Engineer: An arginine on one of the target's helices faces the loops of our nanobody. The target is a bacterial metalloregulator, a transcription factor of the ArsR/SmtB family: MIKQPRSDVGEEILLAAMANPRRLAILRVLRDGEISAGELGRKVTLSQSAASQHLSKLREAGLVDTRRDKQIVYYSFISPKAKEILRVLDDY

The starting nanobody, numbered sequentially rather than by an antibody scheme, is: EVQLVESGGGLVQPGRSLTLSCAASGFSVRLNNQGWYRQAPGKQRELVAAINDDNPTYADSVKGRFTISRDNAKNSIYLQMNSLRPEDTALYYCAAFDLYRAKQYWGQGTQVTVSS

The predicted pose of the binder on its target:
Amino acid sequence: MIKQPRSDVGEEILLAAMANPRRLAILRVLRDGEISAGELGRKVTLSQSAASQHLSKLREAGLVDTRRDKQIVYYSFISPKAKEILRVLDDY
Amino acid sequence: EVQLVESGGGLVQPGRSLTLSCAASGFSVRLNNQGWYRQAPGKQRELVAAINDDNPTYADSVKGRFTISRDNAKNSIYLQMNSLRPEDTALYYCAAFDLYRAKQYWGQGTQVTVSS
């Protein structure tokens, strides 16, 4: 029986990253598609620098990922587990 | 329902000051994101100042001249605008982002005109 680091080694990290009302709101916006930090900040009434800081914490926790198109960095919501957590929170 | 009502706009000469006010209802200014946006004719609406967790942030063009503040008891936010310039002429909107609903709300706007 092989014990390996499970993907749930990040469960505490995932939950800690989600335990912030602004990061939850960002994830809810990202369910609608990828977005740049600047546009996200405008959409949620945060400066670009504040939005970028929250996005960095989400990326470090594996919840969002980036792609670059020329000079613009787009963020996308990639964690199926976090998406299910949000779905449950929204349903109740 | 969420309502945002701005006041305090007007016509002023360059170098003068104005204070904009925004009263919120159906929404707690303490627990959510709020800010001031502006839109000049022919331009995109831009975030001028935002306040979240009592940490204000500003667009570069207004740093040192504008101050956003919050009064939790009155459920209101303010924008103190000093050293006004003609380039500050715009329709100013109070906006709020409800973190729980993930939805942005807007006031009707108040006009600020800076002209000799």

Analyst: That arginine is R22, and the nanobody also meets the target's stretch from R42 to S47. Every structure and binding outcome we discuss is computed, not measured.

Engineer: The first candidate carries N32S and Q34N in CDR1. N32 hydrogen-bonds through its backbone to target R22, while Q34 grazes target T45. How would you characterise the outcome?

Analyst: Improved predicted binding, so this becomes the current lead. Both new residues make only light contact. Elsewhere, binder N33 settles against R22, and binder L47 and T57 engage target S47, although binder Y37 loses contacts. The benefit may be indirect.

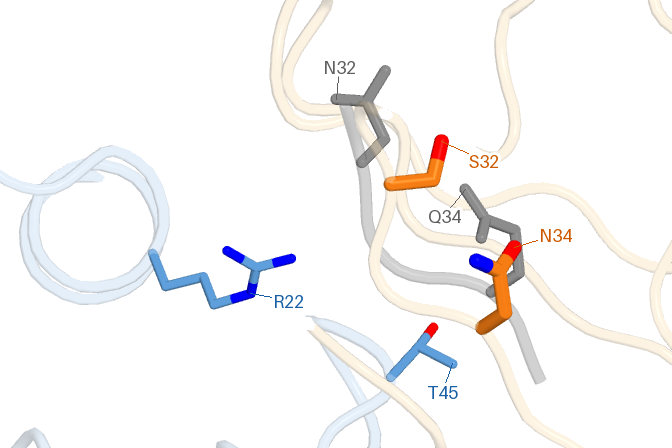
N32S and Q34N beside target R22 and T45, with old side chains gray, new ones orange and target residues blue. The close-ups each come from a single predicted structure, whose polar contacts are dashed; the text counts only contacts that most of the models share.

Engineer: What do N34L and A102L do to the strength of the complex? N34 skims target T45, and A102, in CDR3, scarcely reaches target R28.

Analyst: They strengthen it greatly in the prediction, and both carry forward. L102 rests against target A25 and R28, while L34 stays marginal. The longer side chain at 102 probably covers helix surface that alanine leaves bare, though neither substitution is isolated.

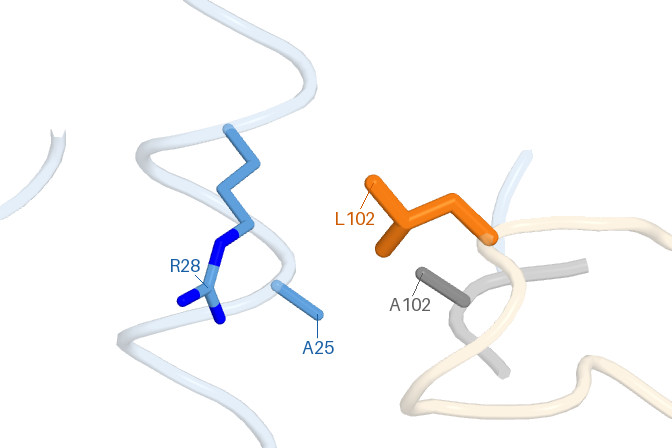
A102L beside target A25 and R28.

Engineer: D53, in CDR2, forms a salt bridge with target R22, and L102 lies on target A25 and R28. Are D53A and L102Q expected to enhance or reduce affinity?

Analyst: They are expected to reduce it, so the current lead stands. Q102 keeps both neighbours and adds a hydrogen bond to R28, but A53 gives up the salt bridge. That loss plausibly outweighs the new bond, although either substitution could contribute.

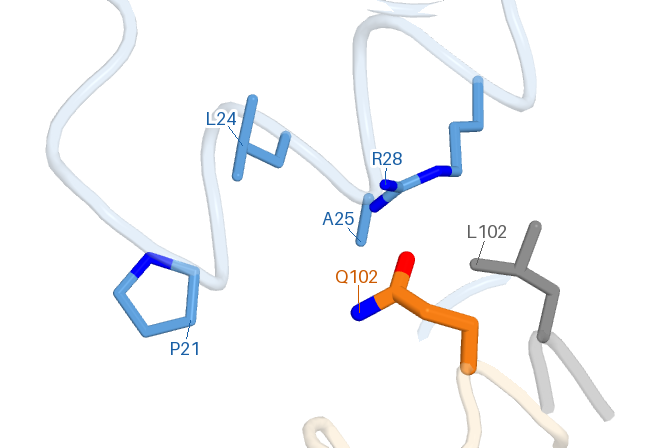
L102Q with target P21, L24, A25 and R28.

Engineer: L99, in CDR3, leans on target R22. If the binder carried L99T, would binding get stronger?

Analyst: No, it is predicted to weaken instead. T99 touches both R22 and target A25, so the contacts alone don't explain it. Perhaps a small, polar side chain shields this surface less well than leucine.

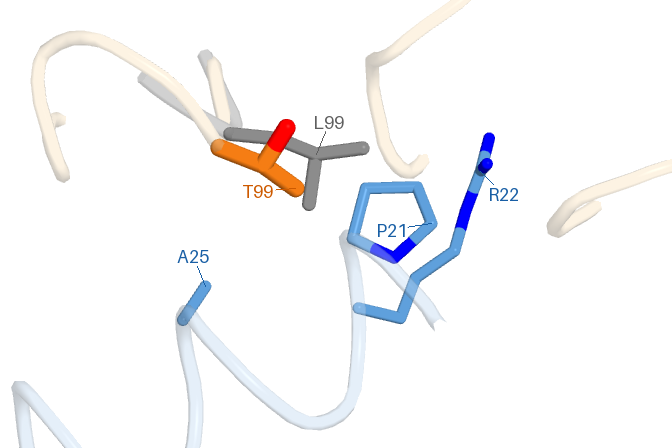
L99T with target P21, R22 and A25.

Engineer: A50, in CDR2, brushes target S47, and Y100, in CDR3, brushes target P21. Do A50R and Y100A favour or disfavour binding?

Analyst: They strongly disfavour predicted binding, and no reliable pose emerges. Arginine may be too large for position 50, but losing the tyrosine could also matter.

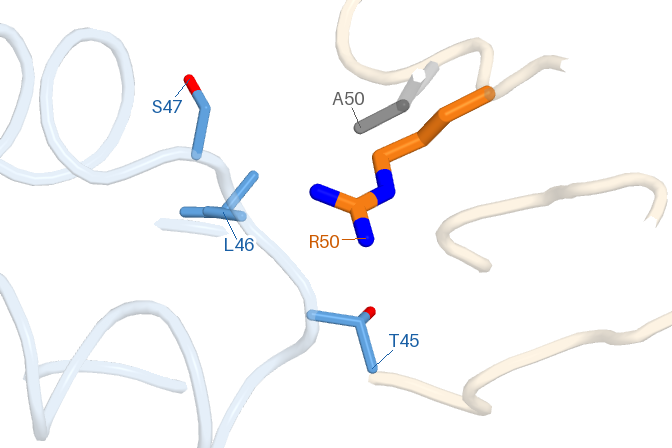
A50R near target T45, L46 and S47.

Engineer: T57, in CDR2, now hardly meets target S47, while L102 covers target A25 and R28. What is the outcome of T57S with L102A?

Analyst: Greatly impaired binding, as modelled. S57 gains a hydrogen bond to S47, but A102 leaves A25 and only grazes R28. This mirrors the earlier gain and suggests that leucine matters at 102, though both comparisons include a second substitution.

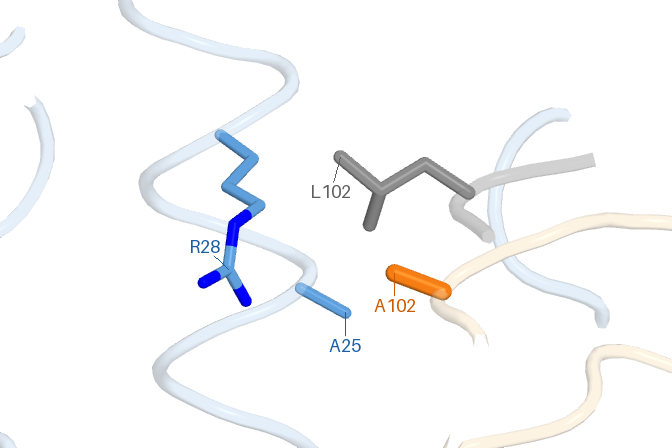
L102A beside target A25 and R28.

Engineer: Q104, in CDR3, hydrogen-bonds to target T45 and the backbone of target R42. What does Q104Y do to the complex?

Analyst: It weakens the predicted complex sharply, leaving the pose uncertain. Glutamine's slim amide can both donate and accept hydrogen bonds, and a rigid aromatic ring probably cannot put its hydroxyl in the same place.

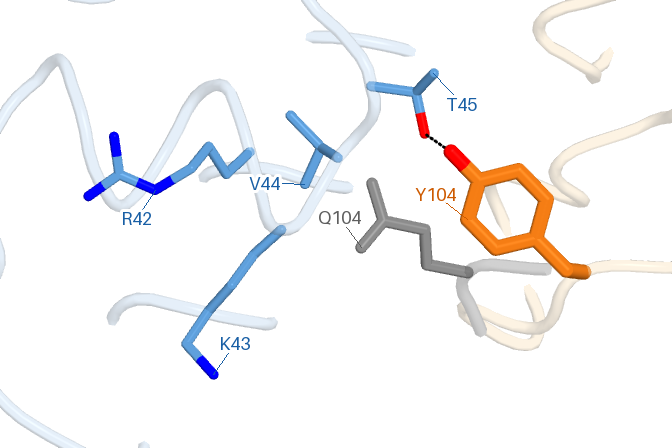
Q104Y with target R42, K43, V44 and T45.

Engineer: Is D53W expected to be affinity-enhancing or affinity-reducing? The aspartate lies against target R22 and pairs with its charge.

Analyst: It is expected to be strongly reducing, with no trustworthy pose. Tryptophan removes the negative charge and adds considerable bulk. Together with the alanine candidate, this suggests that R22 wants an acidic partner here.

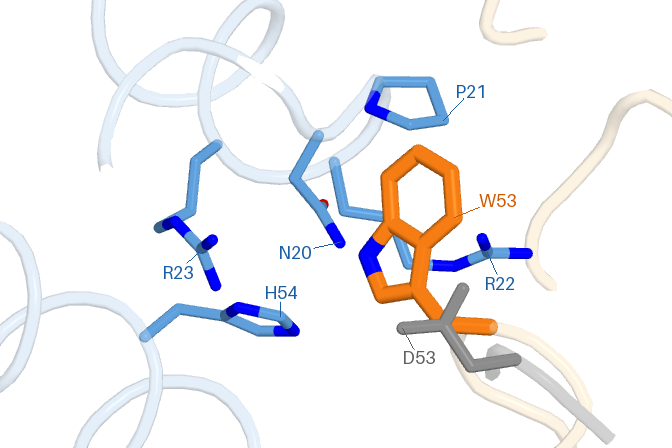
D53W overlaid on the earlier design's pose, with target N20, P21, R22, R23 and H54.

Engineer: L34 and G35, in CDR1, both sit at the edge of target T45. Would binding get stronger with L34F and G35F?

Analyst: No, it is predicted to become far weaker, and the binder has no convincing placement. Adjacent large rings might crowd the interface or disturb the nanobody's fold, especially where glycine has no side chain.

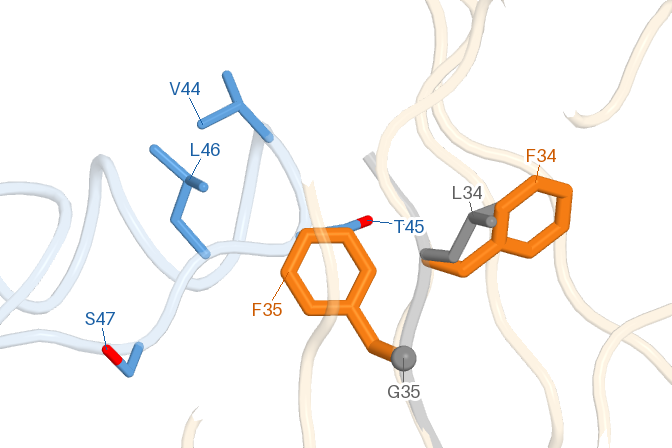
L34F and G35F overlaid on the earlier design's pose, with target V44, T45, L46 and S47.

Engineer: N52, in CDR2, contacts target R22 and L46, while F97, in CDR3, lies against target K43 and V44. Does combining N52E and F97I favour binding or disfavour it?

Analyst: It heavily disfavours computed binding, so the current lead is unchanged. The pose is too uncertain to read contacts from, and this pair alone cannot show which substitution is responsible.

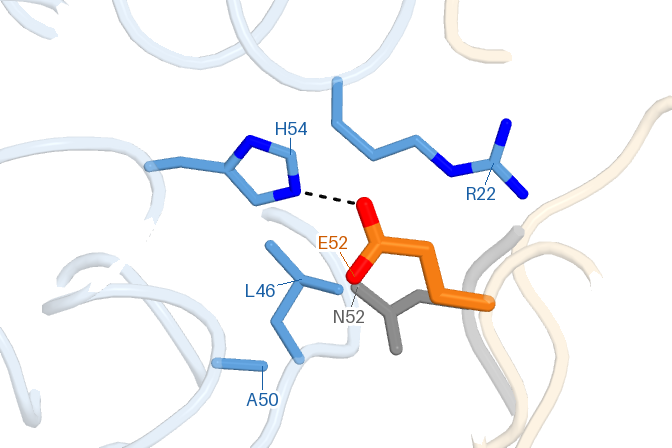
N52E with target R22, L46, A50 and H54.

Engineer: How would you characterise N52E alone, replacing that same asparagine against target R22 and L46?

Analyst: Improved predicted binding, and it joins the current lead. E52 keeps those contacts, adds a salt bridge to R22 and hydrogen-bonds to target H54. Glutamate's reach and charge probably let it serve both, while binder D53 retains its own salt bridge. This also points to F97I as the trouble in the previous pair.

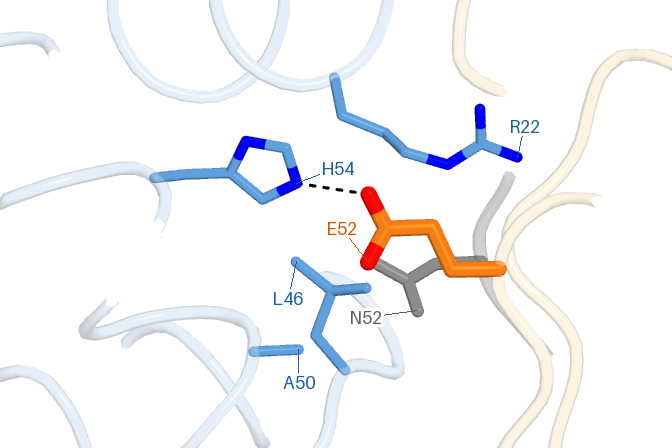
N52E among target R22, L46, A50 and H54.

Engineer: What do L34F and E52S do to the strength of the complex? L34 skims target T45, and E52 engages target R22, L46 and H54.

Analyst: They weaken it in the prediction. S52 still touches R22 but loses the salt bridge, L46 and H54, which is the likely cost. F34 remains peripheral. Since a pose survives with F34 here, G35F looks the likelier cause of the earlier uncertain placement.

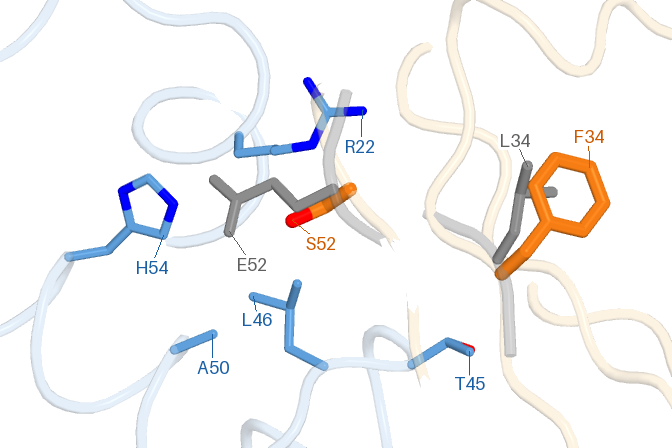
E52S and L34F with target R22, T45, L46, A50 and H54.

Engineer: Binder A50 only just reaches target S47. Should we expect A50L to enhance or reduce affinity?

Analyst: Expect a large reduction. L50 presses against target T45, L46 and S47, while the binder's framework residue L47 loses its contact with S47. Extra contact need not mean a better fit: as the arginine candidate also suggests, there may be room for only a small side chain.

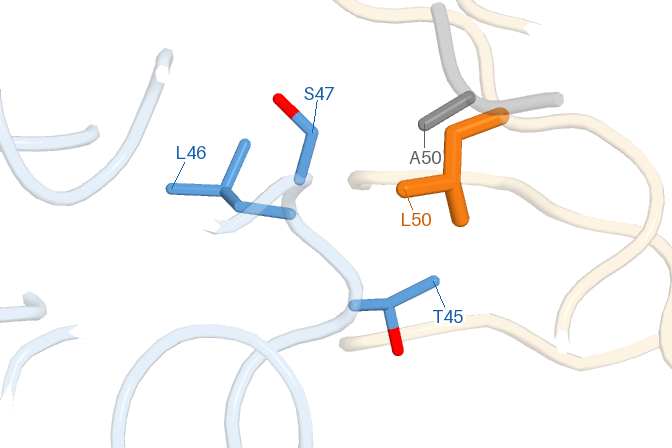
A50L near target T45, L46 and S47.

Engineer: F97 sits on target K43 and V44, and L102 on target A25 and R28. Would the binder hold more tightly with F97Y and L102N?

Analyst: No, its modelled binding weakens instead. Y97 keeps V44 but trades K43 for A25, while N102 hydrogen-bonds to R28 and leaves A25. Binder S32 also loses a backbone hydrogen bond that it makes to target R22 in the current lead. Both substituted positions may prefer nonpolar side chains, but their effects cannot be separated.

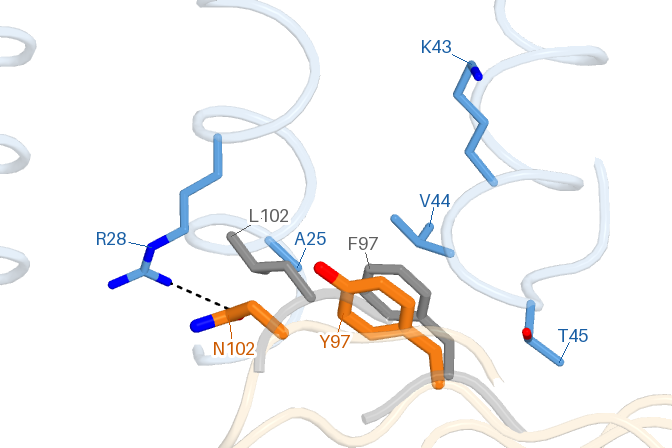
F97Y and L102N with target A25, R28, K43, V44 and T45.

Engineer: A96, in CDR3, grazes target T45, next to F97 on target K43 and V44. Do A96S and F97L favour or disfavour binding?

Analyst: They strongly disfavour predicted binding and yield no dependable pose. Leucine, like isoleucine, is hydrophobic but lacks the flat ring, so shape may matter at 97. The serine could share the blame.

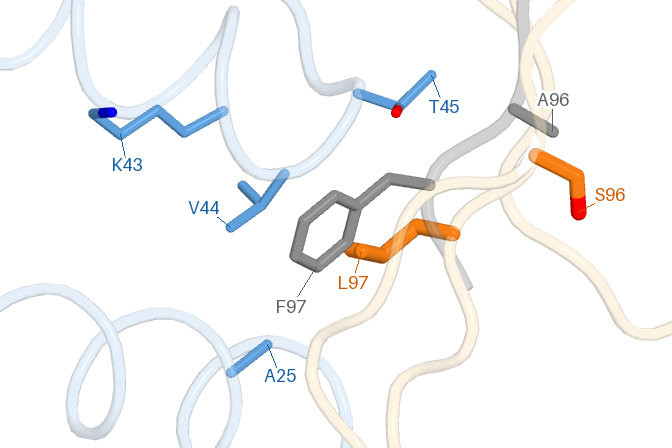
F97L and A96S with target A25, K43, V44 and T45.

Engineer: A95, also in CDR3, has only glancing contact with target T45. What is the outcome of A95T with F97Q, which replaces the ring on target K43 and V44?

Analyst: Severely impaired predicted binding, again without a settled pose. A polar amide probably replaces the ring poorly, though the branched threonine might also disturb the base of the loop.

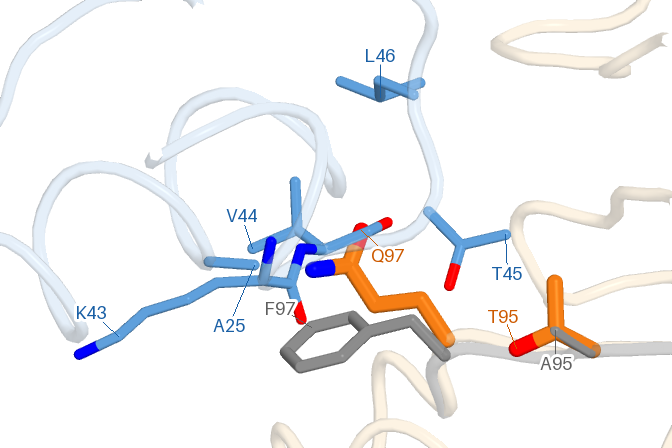
F97Q and A95T overlaid on the earlier design's pose, with target A25, K43, V44, T45 and L46.

Engineer: Which candidate ranks best overall?

Analyst: The one carrying N32S, Q34L, N52E and A102L relative to the start. Its predicted binding is far better than the starting design's, and its interface is modelled with confidence. Its sequence is: EVQLVESGGGLVQPGRSLTLSCAASGFSVRLSNLGWYRQAPGKQRELVAAIEDDNPTYADSVKGRFTISRDNAKNSIYLQMNSLRPEDTALYYCAAFDLYRLKQYWGQGTQVTVSS

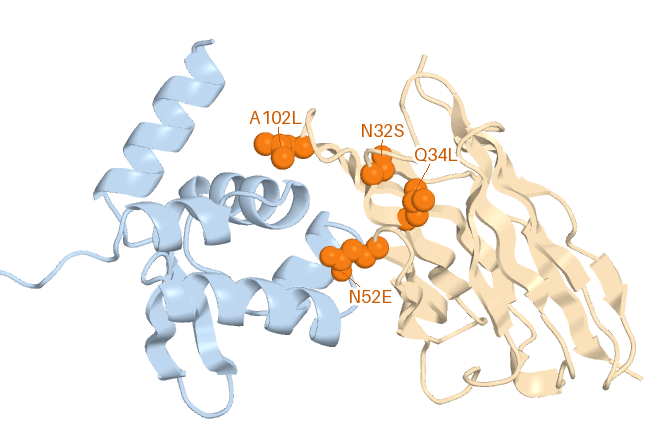
The whole final complex, with the target pale blue, the binder pale orange and side chains that differ from the start as orange spheres.

Engineer: So what does this target want from a binder?

Analyst: The predictions favour acidic side chains around target R22: binder E52, which also reaches target H54, and binder D53. The binder's N33 and the backbone of S32 add hydrogen bonds to that arginine. In CDR3, they favour phenylalanine at 97 against target K43 and V44, leucine at 99 against R22, and leucine at 102 across target A25 and R28. Glutamine at 104 supplies hydrogen bonds to target T45 and the R42 backbone.

They argue against bulk at binder position 50 and probably 35, removing either acid, threonine at 99 and tyrosine at 104. Small or polar residues at 102 and replacements for F97 also fare poorly, though that evidence comes mostly from paired substitutions.